The starting design was a 126-residue nanobody (VHH) modelled against a Nostocales protein containing a ribulose bisphosphate carboxylase small subunit domain. It sat with its CDR3 loop across a target helix and the neighbouring strand. All structures and effects on binding described here came from computational prediction, and none was measured in a laboratory.

Target sequence: MLSQGYRIGLEHVDARRFRTGSWASCATVQTQDEKEAIAALSACLSEHNNEYVRLFGIDPSAERRVLETIIQRPES

Starting binder: EVQLQASGGGLVQAGGSLRLSCAASGRTSSIYIMAWFRQAPGKEREFVTAIRWSGGSTSYTDSVKGRFTISRDNAKNTVYLEMNSLKPEDTAVYYCATPRRNLEGLLQYPELYDYWGQGTQVTVSS

Residues were numbered sequentially along each chain, without an antibody numbering scheme. Binder Asn102 formed a backbone hydrogen bond with target Arg73, and binder Glu104 and Gly105 did so with target Ile71. Glu104 also made a salt bridge to target Arg73. Binder Leu106 nestled among target Leu41, Leu55 and Ile71, while binder Arg101 lay against target Gln72. Along the helix, binder Tyr109 hydrogen-bonded to target Glu34 and, with binder Glu111, covered target Ile38; binder Leu112 met target Ser42 and Leu45. From CDR1, Tyr32 reached target Glu75. Each step mutated the binder and was compared with the parent sequence, the best design up to that point.

Step 1 put isoleucine in place of Leu106, Tyr109 and Leu112, and glutamine in place of Glu111. Engagement with the target was predicted to fade. These positions had covered the target helix from Glu34 to Leu45, and the variant could not be placed reliably. Isoleucine branches close to the backbone and may have fitted this surface less well, but no single mutation could be blamed. The parent was kept.

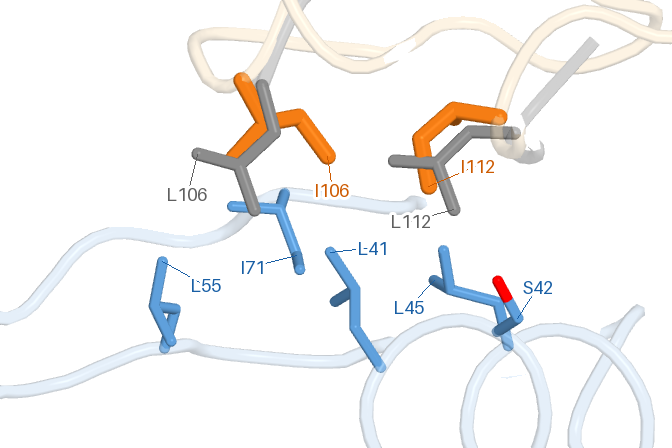
Isoleucine in place of Leu106 and Leu112 near target Leu41, Leu45 and Ile71, with old side chains gray, new ones orange and target residues blue. Each close-up shows one of several predicted models, with close polar atoms joined by dashes; the discussion ignores those that don't recur across predictions.

Step 2 placed methionine at Asn102 and lysine at Tyr109. Predicted affinity decreased relative to the parent, which was retained. No dependable pose emerged. Methionine could in principle have preserved the backbone bond to target Arg73, whereas lysine, though complementary in charge to target Glu34, offered no ring to cover target Ile38.

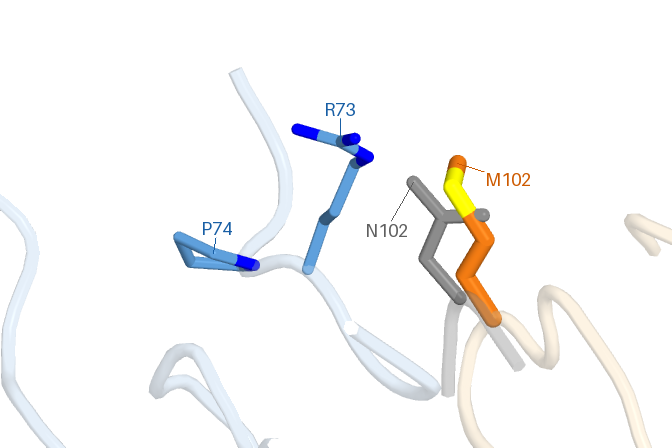
Methionine in place of Asn102 beside target Arg73 and Pro74.

In step 3, with lysine in place of Tyr32 and phenylalanine in place of Leu106, modelled recognition of the target was about equal to the parent's. Lysine might suit target Glu75, and phenylalanine kept a hydrophobic group for target Leu41, Leu55 and Ile71, but the placement was too uncertain to confirm either idea. Neither was carried forward.

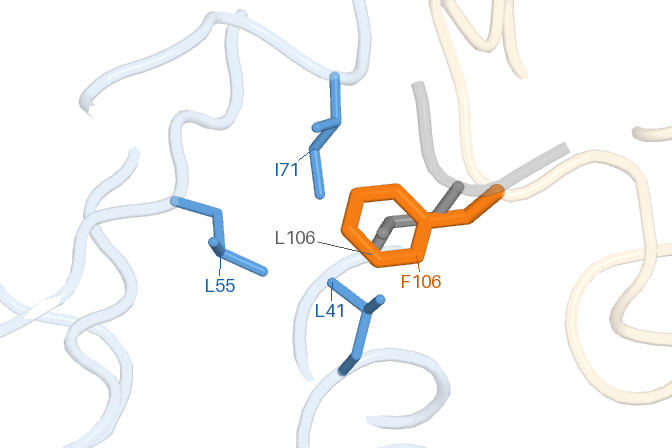
Phenylalanine in place of Leu106 among target Leu41, Leu55 and Ile71.

The step 4 binder, carrying histidine in place of Tyr32 and alanine in place of Gly105, roughly matched the parent in predicted binding. His32 only grazed target Glu75. Ala105 rested against target Ile71, but the backbone bond at that position was lost, as was the contact of binder Leu106 with target Leu55. Gains and losses may have cancelled, and the parent stood.

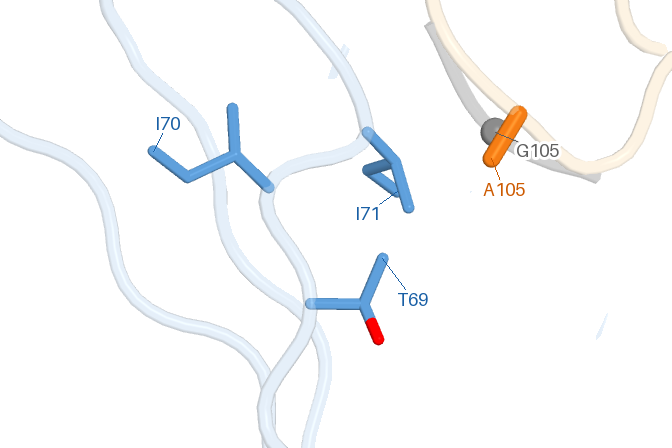
Alanine in place of Gly105 beside target Thr69, Ile70 and Ile71.

After step 5 introduced asparagine in place of Leu103 and phenylalanine in place of Tyr109, computed affinity was lower. The pose was unresolved. Asparagine put a polar group where leucine had skimmed hydrophobic target Leu45 and Ile71, and phenylalanine lacked the hydroxyl that had bonded to target Glu34. Either could have mattered, and both were dropped.

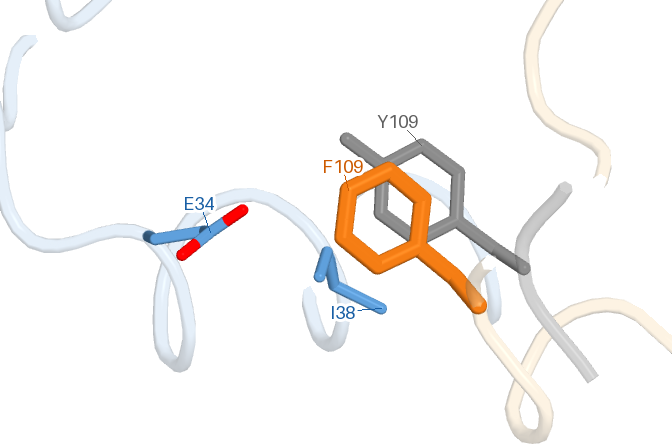
Phenylalanine in place of Tyr109 near target Glu34 and Ile38.

Step 6 combined tyrosine in place of Arg101, isoleucine in place of Asn102 and serine in place of Leu112. It was predicted to be affinity-reducing and was discarded. The old residues had met target Gln72, Arg73 and the helix, respectively; the new contacts could not be established. Serine was plausibly too small and polar to cover target Leu45.

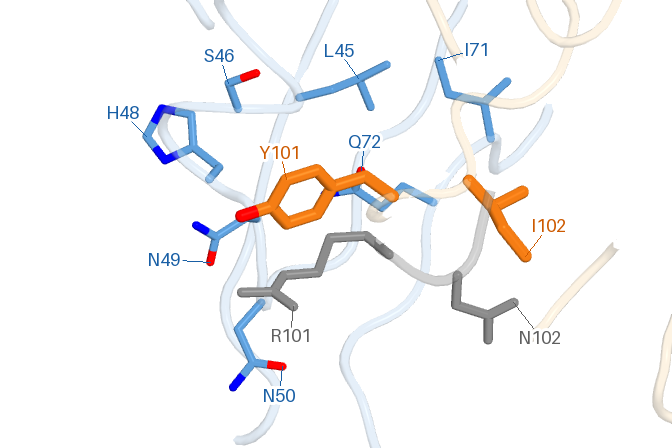
Tyrosine in place of Arg101 and isoleucine in place of Asn102, overlaid on the parent's pose near target Asn49, Ile71 and Gln72.

Step 7 put histidine in place of Tyr32 and glycine in place of Arg101. Engagement was predicted to intensify greatly, and this variant became the parent. Both new residues touched the target only lightly, and the gains lay elsewhere. Binder Arg100 met target Asn49, binder Leu103 settled on target Leu45, and binder Glu111 gained a backbone hydrogen bond to target Ser42. Binder Asn102, Glu104 and Leu106 lost some packing against target Arg73, Ile71 and Leu41, respectively. Small, flexible glycine may have let the loop reseat along the helix, though it was never tested apart from His32.

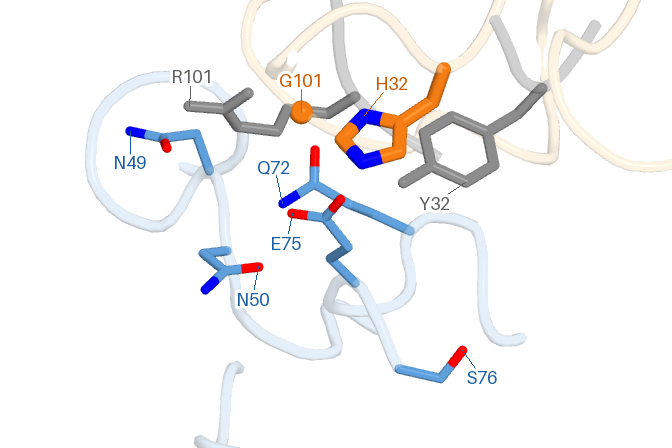
Glycine in place of Arg101 and histidine in place of Tyr32 near target Asn49, Gln72 and Glu75.

Step 8 placed tyrosine at Arg52 and aspartate at Glu104. Predicted affinity fell far below the parent's, and the variant was set aside. CDR2 position 52 had no lasting target contact either way. Asp104 lost the backbone bond to target Ile71 and the salt bridge to target Arg73, and the binder shifted. New hydrogen bonds to target Asn49, Glu75 and Ser76 apparently did not compensate for these losses, or for binder Asn102 and Leu103 leaving target Arg73 and Leu45.

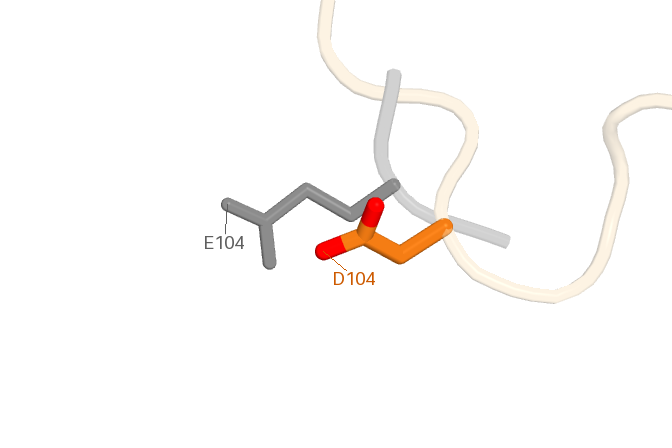
Aspartate in place of Glu104, with the parent overlaid on the variant's pose.

In step 9, with leucine in place of Trp53, lysine in place of Pro110 and phenylalanine in place of Leu112, modelled recognition improved, and all three were carried forward. Positions 53 and 110 made no sustained contact before or after. Leu112 had by then covered target Leu41, Ser42 and Leu45, and Phe112 extended this to target Ile38. A broad nonpolar ring spanning successive helical turns was the likeliest explanation, although indirect effects of the other mutations were not excluded.

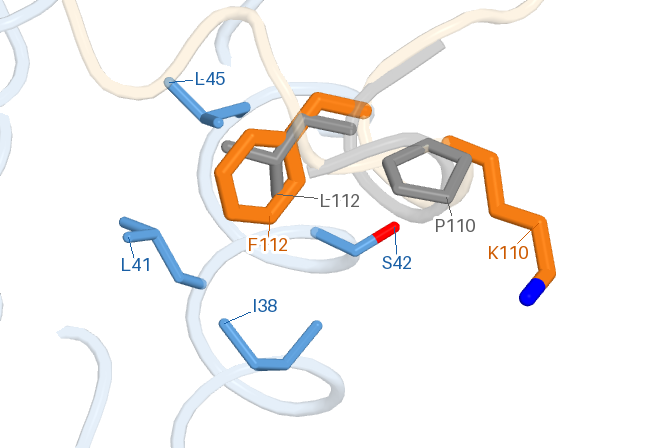
Phenylalanine in place of Leu112 and lysine in place of Pro110, with target Ile38, Leu41, Ser42 and Leu45.

The step 10 binder, carrying glutamine in place of Arg100, asparagine in place of Leu106 and methionine in place of Tyr109, was predicted to underperform the parent by a wide margin and was rejected. The old side chains had rested on target Asn49, Ile71 and Ile38, respectively, and the variant found no reliable pose. Polar asparagine seemed a poor partner for target Ile71.

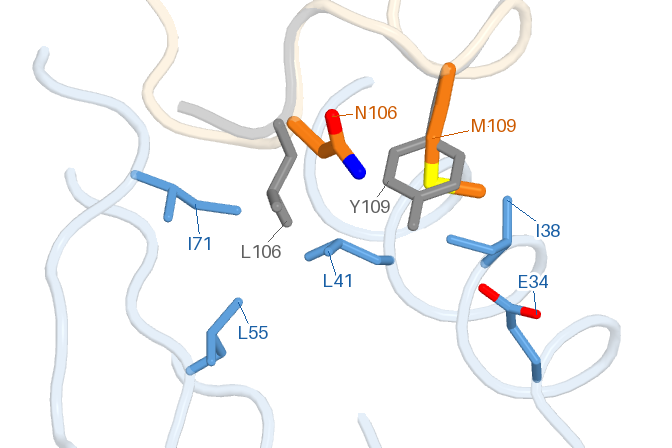
Methionine in place of Tyr109 and asparagine in place of Leu106, overlaid on the parent's pose near target Ile38 and Ile71.

After step 11 introduced alanine in place of Arg100, arginine in place of Gly101, leucine in place of Phe112 and phenylalanine in place of Tyr113, computed affinity was much lower. Ala100 left target Asn49, Leu112 no longer reached target Ile38 or Leu41, and position 113 stayed out of contact. Arg101 met target Leu45 and Asn49 and hydrogen-bonded to target Gln72, and several original strand contacts returned. These additions evidently did not offset the losses, which suggested that helix coverage mattered more. The parent was kept.

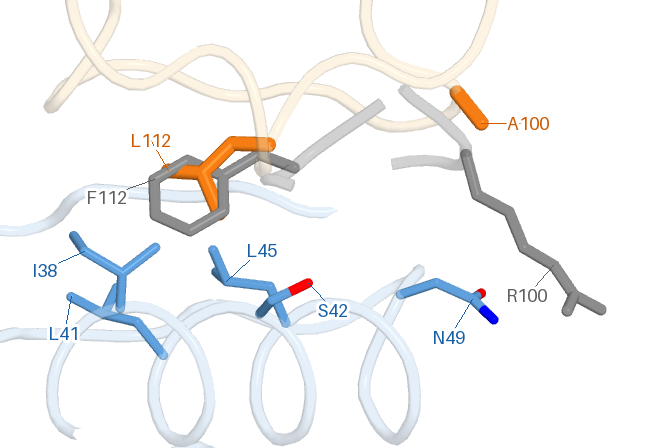
Leucine in place of Phe112 and alanine in place of Arg100 near target Ile38, Leu41, Leu45 and Asn49.

Step 12 combined arginine in place of His32, glutamate in place of Arg100, serine in place of Phe112 and phenylalanine in place of Asp114. It was predicted to be strongly affinity-reducing and was not adopted. Its placement was uncertain. Serine removed the ring from the target helix, and glutamate reversed the charge beside target Asn49, perhaps outweighing any attraction between Arg32 and target Glu75.

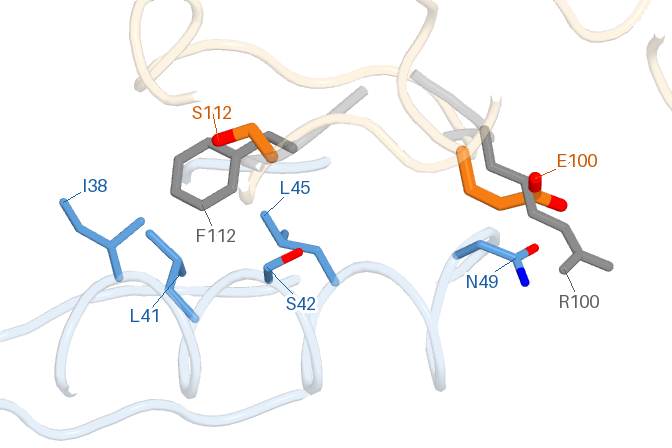
Serine in place of Phe112 and glutamate in place of Arg100 near target Ile38, Leu45 and Asn49.

Step 13 put aspartate in place of Gly105, methionine in place of Leu106 and isoleucine in place of Phe112. Engagement was predicted to fade sharply, so the parent remained. Asp105 pressed against hydrophobic target Ile71, probably an unfavourable setting for a charge. Met106 exchanged target Ile71 for Leu41, and Ile112 fell short of target Ile38, as leucine had.

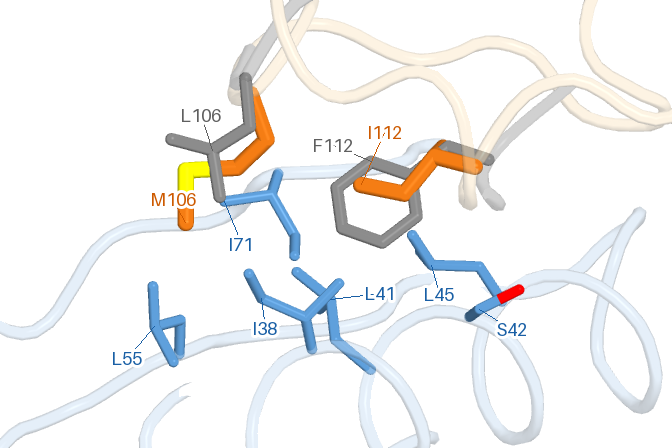
Isoleucine in place of Phe112 and methionine in place of Leu106 near target Ile38, Leu41 and Ile71.

Step 14 placed glutamine at Gly101, glutamate at Asn102 and arginine at Glu111. Predicted affinity decreased greatly, and the mutations were dropped. No trustworthy pose was obtained. Glutamine restored bulk near target Asn49 and Gln72, while the other mutations altered charge at positions whose backbones had bonded to target Arg73 and Ser42. Any of these might have unsettled the loop.

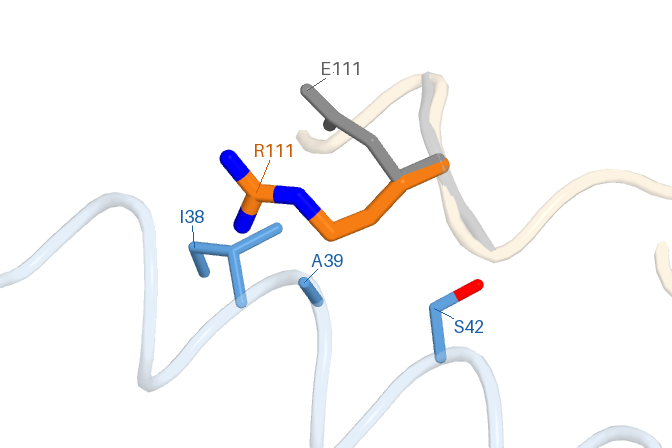
Arginine in place of Glu111, overlaid on the parent's pose beside target Ile38, Ala39 and Ser42.

In step 15, with phenylalanine in place of Leu103, methionine in place of Tyr109 and tyrosine in place of Phe112, modelled recognition was far poorer, and the parent was retained. All three positions had lain on the target helix, and the new contacts were undetermined. Phe103 may have crowded target Leu45, or the hydroxyl of Tyr112 may have suited the largely nonpolar patch poorly.

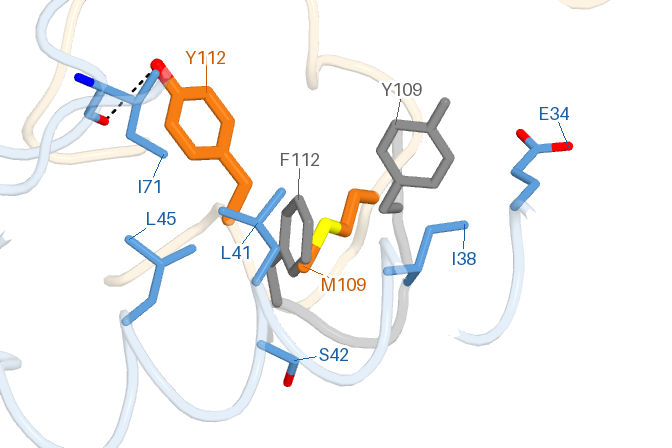
Tyrosine in place of Phe112 and methionine in place of Tyr109 near target Glu34, Ile38 and Leu45.

The step 16 binder, carrying glycine in place of Ser30, asparagine in place of both Arg100 and Gly101, and histidine in place of Phe112, fell well short of the parent in predicted binding and was discarded. It could not be positioned with confidence. Ser30 had only brushed target Glu75. More plausible causes were the shorter reach toward target Asn49, the loss of Gly101, and a smaller, more polar ring over the helix.

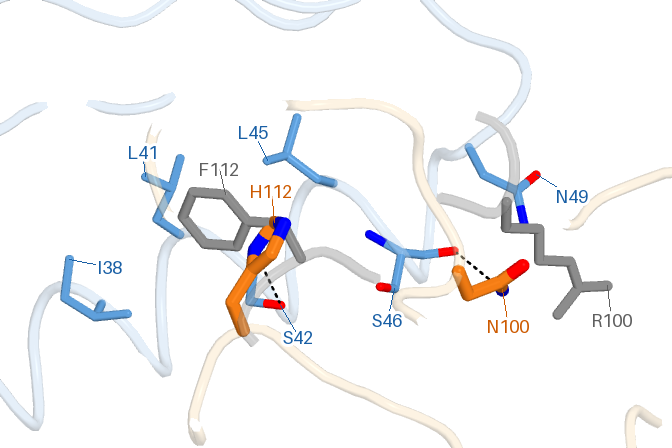
Histidine in place of Phe112 and asparagine in place of Arg100 near target Ile38, Leu45 and Asn49.

After step 17 introduced tyrosine in place of Arg52, serine in place of Gly55, lysine in place of Arg100 and aspartate in place of Glu104, computed affinity was higher, and the variant became the parent. Lys100 preserved the contact with target Asn49, and the CDR2 positions remained out of steady contact. Asp104 gave up the salt bridge to target Arg73 but kept its backbone bond to target Ile71. The contacts did not explain the gain. Tyr52 and Asp104 had fared badly in step 8, so their effect apparently depended on the surrounding sequence.

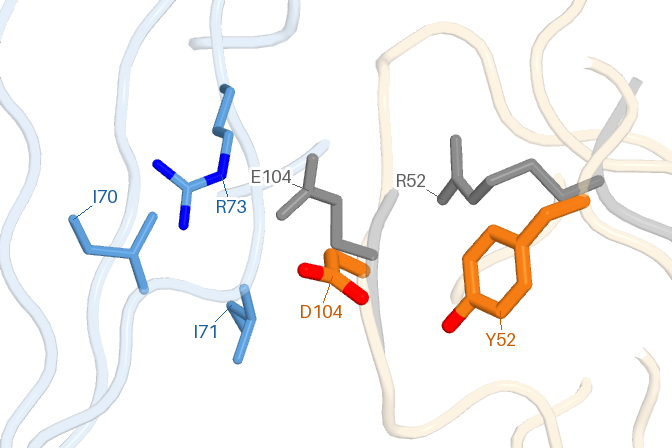
Aspartate in place of Glu104 and tyrosine in place of Arg52, with target Ile70, Ile71 and Arg73.

Step 18 combined valine in place of Ser30, arginine in place of Glu111, tyrosine in place of Phe112 and tryptophan in place of Asp114. It was predicted to be strongly affinity-reducing and was rejected. The pose was unresolved. Ser30 and Asp114 had been marginal contacts of target Glu75 and Ser46, whereas positions 111 and 112 had sat directly on the helix. Arg111 and Tyr112 had each appeared in an earlier unfavourable variant, though neither was tested alone.

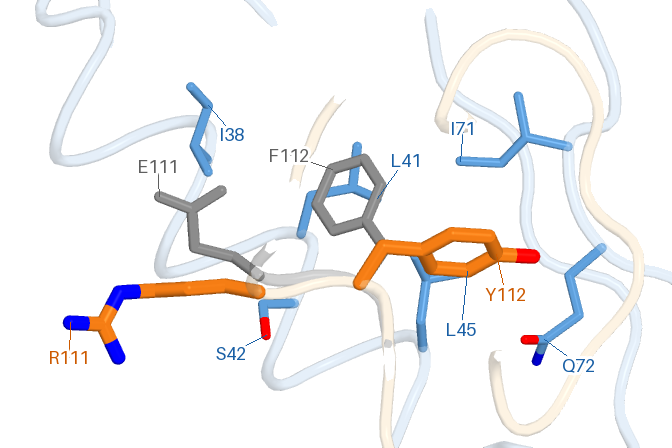
Arginine in place of Glu111 and tyrosine in place of Phe112, overlaid on the parent's pose near target Ile38, Ser42 and Leu45.

The best design overall was that of step 17, which also carried the mutations of steps 7 and 9. Its predicted binding was far better than that of the starting design, and its interface was modelled with moderate confidence.

Final binder: EVQLQASGGGLVQAGGSLRLSCAASGRTSSIHIMAWFRQAPGKEREFVTAIYLSSGSTSYTDSVKGRFTISRDNAKNTVYLEMNSLKPEDTAVYYCATPKGNLDGLLQYKEFYDYWGQGTQVTVSS

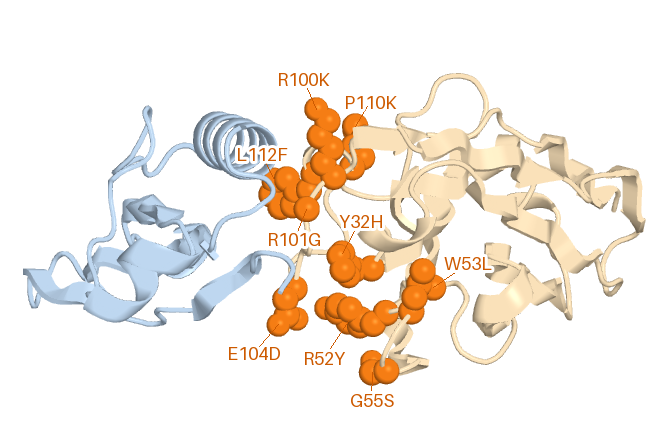
The final complex, with the target pale blue, the binder pale orange and side chains differing from the start as orange spheres.

The predictions favoured a binder that covered the target's hydrophobic helix face while pairing with the adjacent strand. On the helix, they favoured phenylalanine at binder position 112, spanning target Ile38, Leu41, Ser42 and Leu45. It was flanked by Leu103 on target Leu45 and by Tyr109 and Glu111 on target Ile38, with the Glu111 backbone bonded to target Ser42. Along the strand, binder Leu106 supplied nonpolar contact with target Ile71, and positions 102 and 104 supplied backbone bonds to target Arg73 and Ile71; the salt bridge was dispensable in the final sequence. At the edges, the preferred residues were a long basic side chain at 100 against target Asn49, glycine at 101, and histidine at 32, hydrogen-bonded to target Glu75.

The predictions argued against smaller or more polar residues at binder position 112, replacement of Tyr109, renewed bulk at 101, arginine at 111, and polar or charged groups at 105 and 106 facing target Ile71. Because every step changed several residues together, these preferences remained inferences from combinations.